Scientist: The surface this minibinder covers is a helix and its neighbouring loops, with a hydrophobic patch bordered by charged and polar residues. It belongs to a carrier domain-containing protein from a Gemmatimonadota bacterium.

The target sequence is: MLKIRLEAPVKSFDFLVKLLVDEFGVNADELVPDASPAGLGLDSLSTMEMVRELEDEFGIKFSTKQVNFSTLGEAAALADELIEAKGL

The 71-residue starting binder is: SSEEEDREYQEELEEFYIGLYEQVPDEEARRIIREYMSMLPGLDKEEMFDLFKDFVVEFRRLMRERRRRRQ

Folding the sequences together gives this model.
């Protein structure tokens, strides 16, 4: 068992949904992978707070290039890539 | 690499910080904005971004504390 990190994609998106409902008051019905932060009503500060919470939860860091995601699905996918890279 | 990217990013961040400073009346918030803006010289883009993320956490925590008192 050399590989320790697994199924991160499911957990990062689920965490994002919970975060946006609990901390930002977003309606859960709107939280689909194709949704954009701006389309959900997040301003740039709120979006960066979302990114930081994601970083803290999974012990990862987004670079300036990686923060240019357009949708929640993309943010989760980038988080999952970083989680896998961290385990290596 | 790009020293030009660093300059451009610093200018973008400074414009953001100054704009926010002008909109918020809270003196502690203004002090925090000034403090973070003063740390930008000499940093590369990724360092400025890390610093900006730290700013966001601190600033949002302060603003939430202000809101809590109204409830």

How do they meet?

Colleague: All structures and outcomes here are computed predictions, and none is a laboratory measurement. The binder's third helix lies across the target's Leu45, Met48 and Val67, meeting Glu49, Arg52, Glu55 and the stretch from Lys61 to Thr64 around them. Its first helix also reaches target Leu45. Each step is compared with the parent sequence, the best design up to that point.

Scientist: What does F49H do, in the third helix?

Colleague: It comes out far behind in the prediction. Binder Phe49 rests against the target's Met48, Ser63, Thr64 and Val67, and with histidine the binder cannot be placed reliably. A smaller, more polar ring probably suits that partly hydrophobic site poorly.

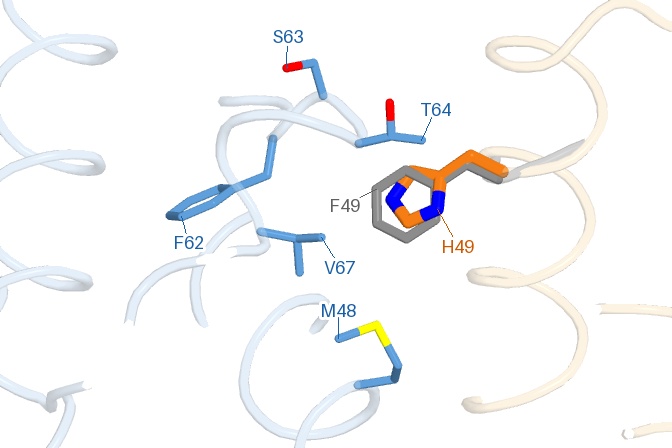
F49H is overlaid on the earlier pose, with the old side chain gray, the new one orange and target residues, including Met48, Thr64 and Val67, blue. Dashes in these pictures mark polar contacts in a single prediction; the text follows the consensus of the predictions, so the two can differ.

Scientist: And E46M, a turn earlier?

Colleague: Predicted binding is much weaker. Binder Glu46 lies against target Ser63 and Thr64, hydrogen bonding to both the backbone and side chain of Thr64. Methionine cannot reproduce those bonds, which may be why no dependable complex emerges.

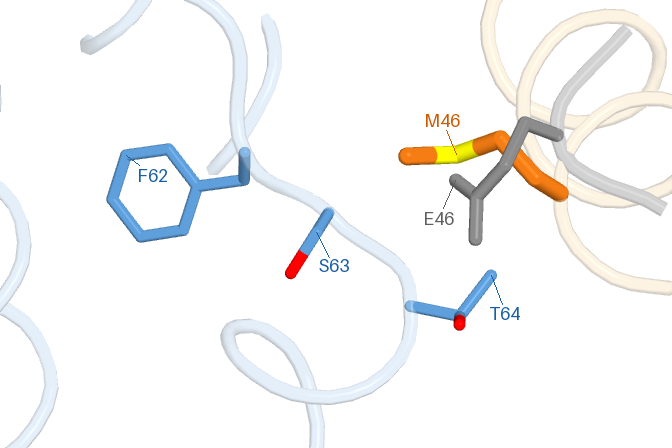
E46M is shown beside target Phe62, Ser63 and Thr64.

Scientist: What about R60K, farther along that helix?

Colleague: It ranks higher and becomes the parent sequence. Like the arginine, binder Lys60 hydrogen bonds to target Ser46 and touches Glu49, though the salt bridge to Glu49 is gone. Binder Phe52 also gains contact with target Leu45, so the slimmer side chain may let the helix settle better.

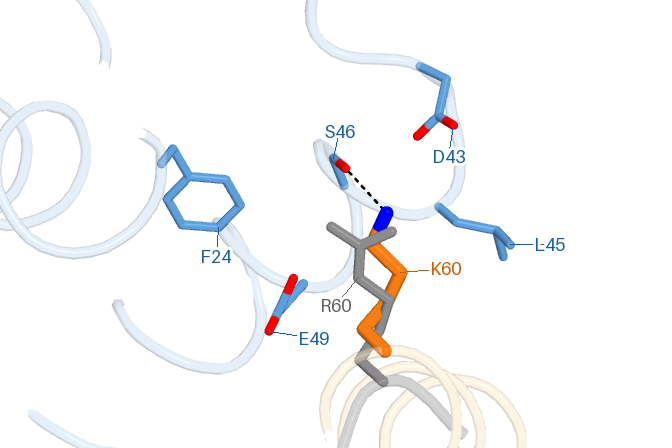
R60K appears with target Asp43, Leu45, Ser46 and Glu49.

Scientist: How does V56A fare?

Colleague: The predicted effect is positive, and the substitution is carried forward with R60K. Binder Ala56 touches target Leu45, Met48 and Glu49, just as valine does. Elsewhere, binder Asp50 gains a backbone hydrogen bond and a salt bridge with target Arg52, while coming near the like-charged Glu55. Less bulk plausibly allows a closer fit.

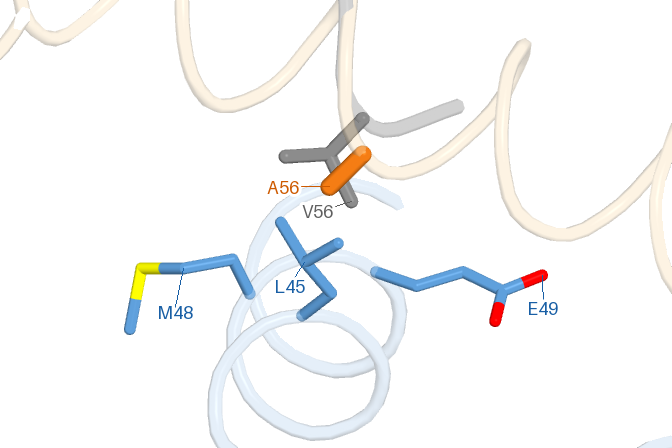
V56A is drawn with target Leu45, Met48 and Glu49.

Scientist: What happens with K45L+F49Y?

Colleague: The pair ranks lower. Binder Leu45 keeps the lysine's contact with target Thr64, whereas binder Tyr49 holds on to target Thr64 and Val67 but loses Met48 and Ser63. That lost packing could matter, but this step cannot separate the substitutions.

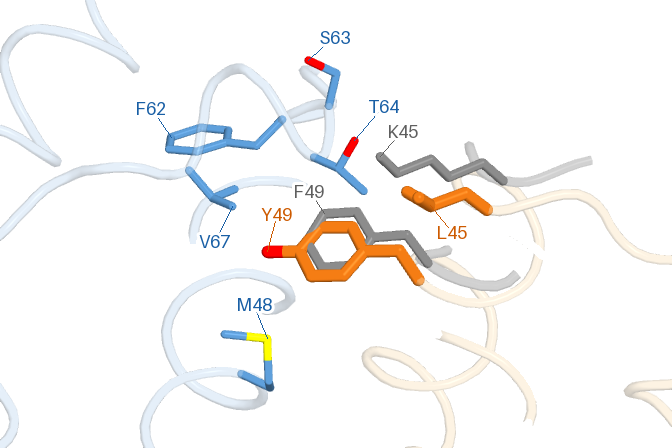
K45L+F49Y is shown with target Met48, Ser63, Thr64 and Val67.

Scientist: And F52L, in the same helix?

Colleague: Predicted binding is about the same, so the parent sequence stays. Binder Phe52 reaches target Leu45 and Met48, while leucine reaches only Met48. A smaller hydrophobic side chain seems sufficient here.

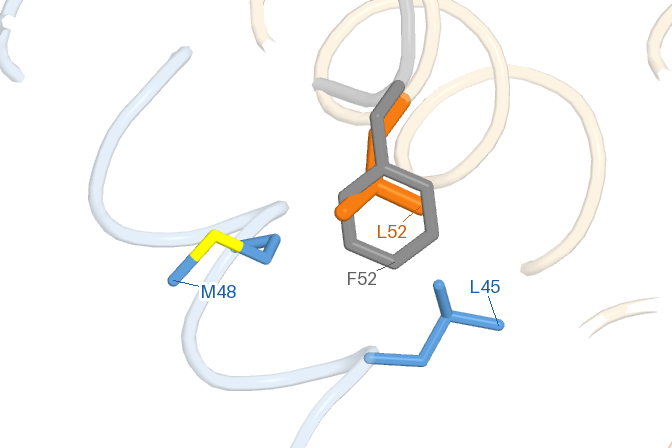
F52L appears beside target Leu45 and Met48.

Scientist: What does E3A do, in the first helix?

Colleague: It ranks about level and is not kept. Neither glutamate nor alanine at this position makes lasting contact with the target.

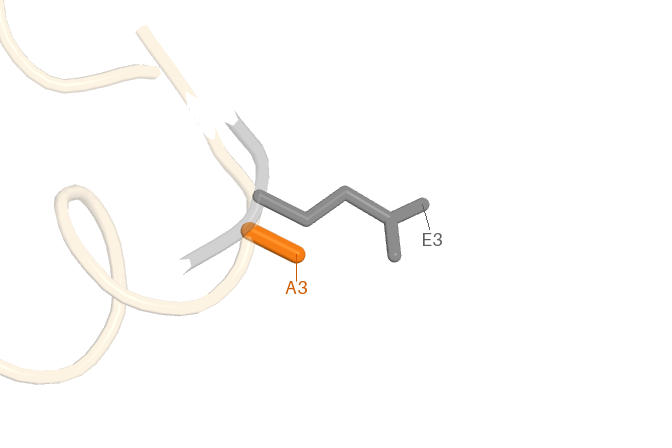
E3A is shown with no target residue near enough to draw.

Scientist: How about D50Y+K53R, in the third helix?

Colleague: The predicted effect is strongly negative. In the parent sequence, binder Asp50 forms salt bridges with target Arg52 and Lys61, while binder Lys53 pairs with target Glu55 and hydrogen bonds to the backbone of Phe62. The variant has no trustworthy placement. Disruption of that polar network is a likely cause, though either substitution could contribute.

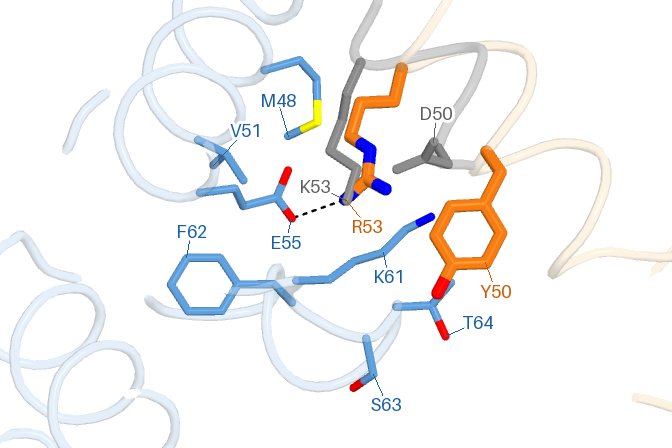
D50Y+K53R is drawn with target residues including Glu55, Lys61 and Phe62.

Scientist: What comes of K45Y?

Colleague: It comes out behind in the prediction. Tyrosine touches target Thr64 just as binder Lys45 does, so the contacts do not explain the drop.

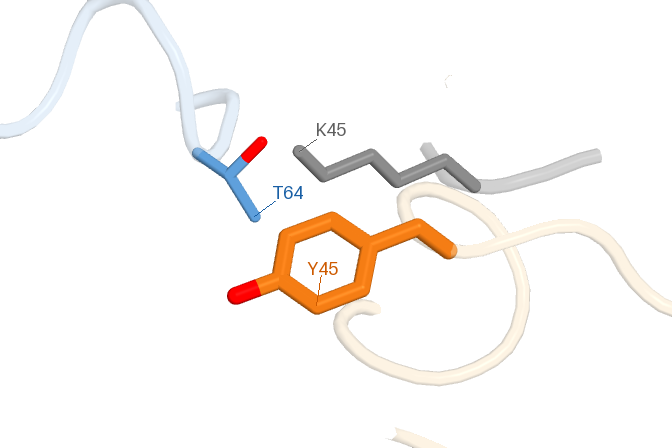
K45Y appears next to target Thr64.

Scientist: And E46R+R64A?

Colleague: That ranks far lower, with no convincing bound arrangement. It removes both the binder's Glu46 carboxylate, which bonds to target Thr64, and its Arg64, which forms a salt bridge with target Glu49. The result fits the sensitivity seen with E46M, but each substitution's share is unknown.

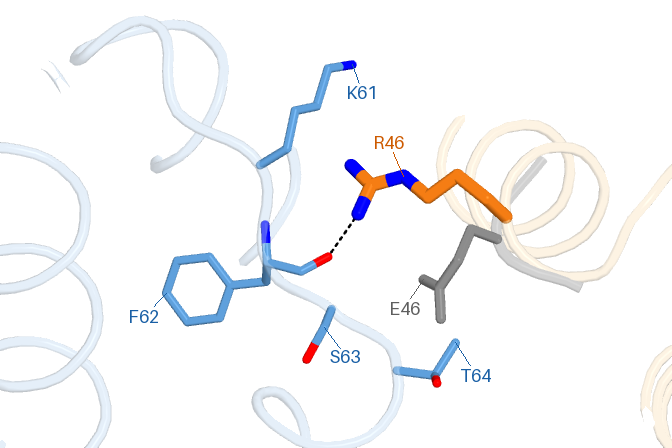
E46R is shown with target Lys61, Phe62, Ser63 and Thr64.

Scientist: What about E27P, in the second helix?

Colleague: The predicted effect is neutral, and the parent sequence is unchanged. Neither residue engages the target steadily. Proline often disturbs helices, but appears tolerated at this spot.

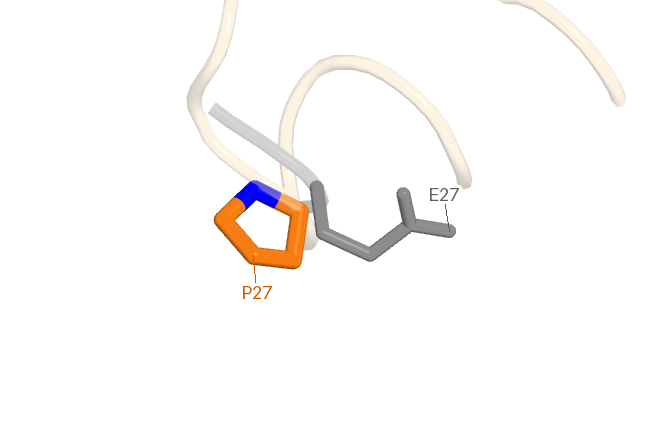
E27P is pictured with no target residue within drawing range.

Scientist: How does K53T+R64K do?

Colleague: Predicted binding is far weaker, and the binder's position becomes uncertain. Threonine is uncharged and probably too short to reach target Glu55 and the Phe62 backbone as binder Lys53 does. Binder Lys64 keeps the charge that Arg64 offers target Glu49, but with a different geometry, so neither substitution can be blamed alone.

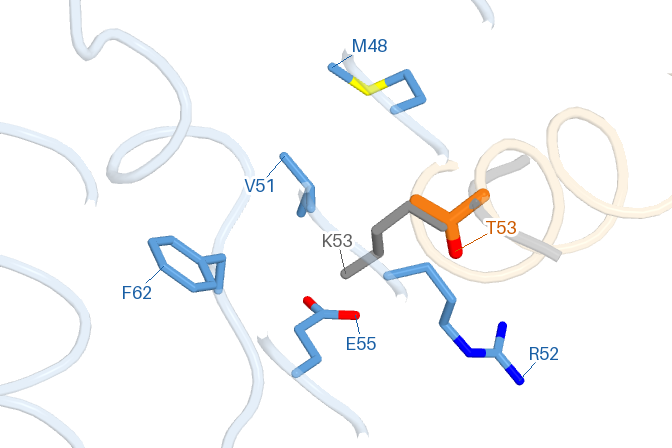
K53T appears with target residues including Arg52, Glu55 and Phe62.

Scientist: What does A56F give?

Colleague: It falls far behind in the prediction. Binder Ala56 sits against target Leu45, Met48 and Glu49, and phenylalanine there yields no reliable complex. With alanine ahead of valine and phenylalanine far behind alanine, space appears to be tight.

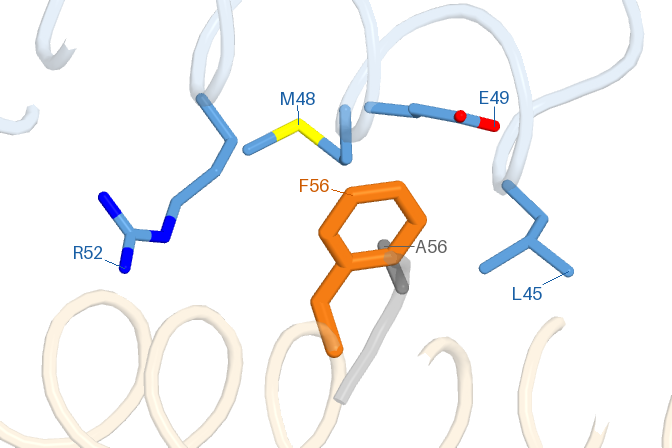
A56F is drawn with target Leu45, Met48, Glu49 and Arg52.

Scientist: And F49S?

Colleague: The predicted effect is large and negative. As with histidine, the binder finds no clear seat. Small, polar serine presumably cannot cover the surface that binder Phe49 occupies against target Met48, Ser63, Thr64 and Val67.

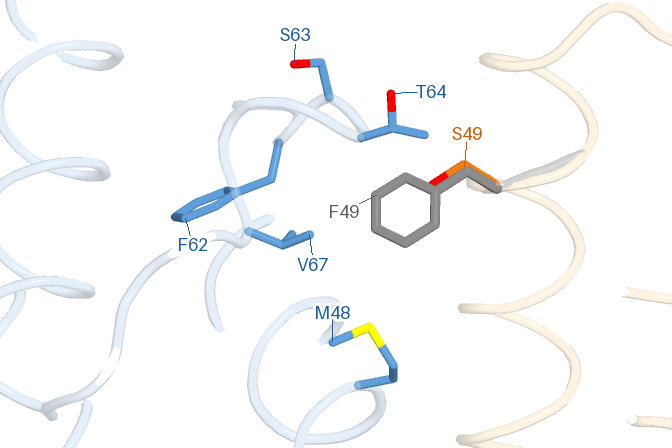
F49S is overlaid on the earlier pose beside target Met48, Phe62, Ser63, Thr64 and Val67.

Scientist: What does D50Y do by itself?

Colleague: It ranks lower. Binder Tyr50 still touches target Lys61, but loses the aspartate's salt bridges to Lys61 and Arg52 and its backbone hydrogen bond to Arg52. Some like-charge encounters disappear too, apparently without compensating. The drop is smaller than for D50Y+K53R, suggesting that K53R adds harm in that pair.

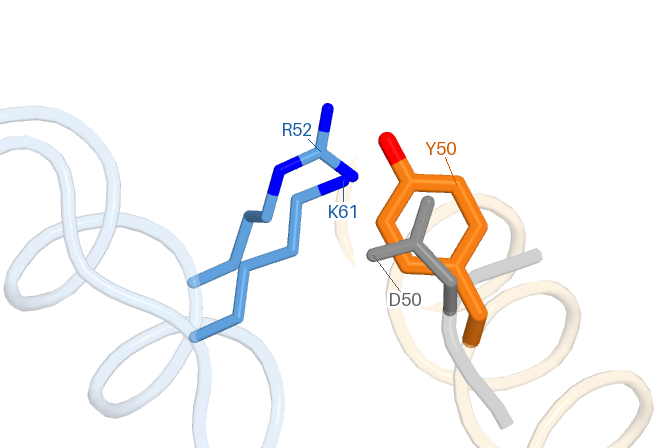
D50Y is shown with target Arg52 and Lys61.

Scientist: And F49Y alone?

Colleague: Predicted binding is weaker. Binder Tyr49 keeps the phenylalanine's contacts with target Met48, Ser63, Thr64 and Val67, so lost contacts are not the explanation. Its hydroxyl may be costly to bury, which would fit histidine, serine and tyrosine all being more polar than phenylalanine and all ranking below it.

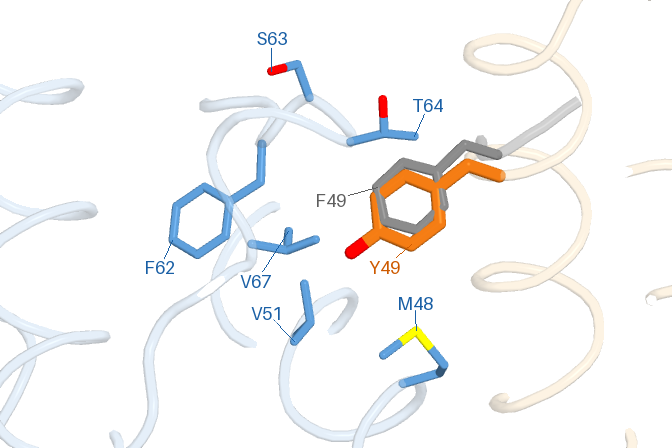
F49Y appears among target Met48, Val51, Phe62, Ser63, Thr64 and Val67.

Scientist: What about L62H+R66E, toward the binder's C-terminus?

Colleague: The pair comes out ahead in the prediction and is kept. Neither third-helix position has a persistent target contact before or after, so direct contacts offer no explanation. An indirect effect on the helix or its charge is possible, and neither substitution can be credited separately.

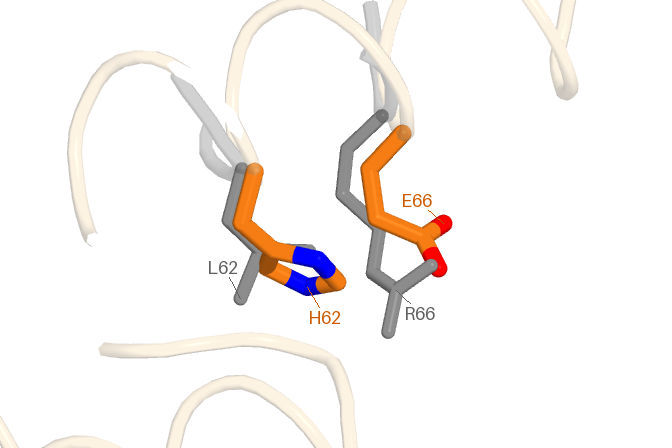
L62H+R66E is shown with no target residue close enough to include.

Scientist: Which design is best overall?

Colleague: The one carrying V56A+R60K+L62H+R66E, which ranks far higher than the start and has a confidently predicted interface. In that model, binder Lys60 also forms a salt bridge with target Asp43.

Its sequence is: SSEEEDREYQEELEEFYIGLYEQVPDEEARRIIREYMSMLPGLDKEEMFDLFKDFAVEFKRHMREERRRRQ

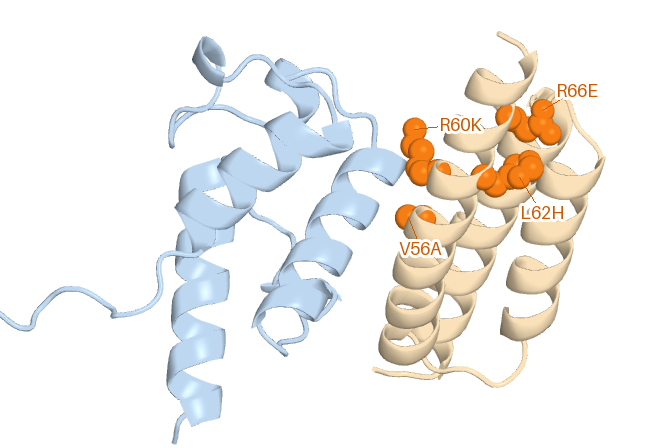
The whole final complex has the target in pale blue, the binder in pale orange and the side chains of V56A+R60K+L62H+R66E as orange spheres.

Scientist: So what does this target want from a binder?

Colleague: The predictions favor a helix with a closely fitted hydrophobic face. On the binder, that means phenylalanine at 49 against target Met48 and Val67, and a small alanine at 56 against target Leu45 and Met48. Position 52 accepts phenylalanine or leucine.

Around that face, they favor binder Glu46 to hydrogen bond with target Thr64, Asp50 to pair with target Arg52 and Lys61, and Lys53 to reach target Glu55 and the Phe62 backbone. Lysine is preferred over arginine at binder position 60 and over tyrosine at 45. Binder Arg64 pairs with target Glu49, though its own contribution is never isolated.

The changes to avoid on the binder are polar replacements at 49, bulk at 56 and loss of the carboxylates at 46 and 50. Replacing Lys53 also looks unfavorable, although that evidence comes only from paired substitutions.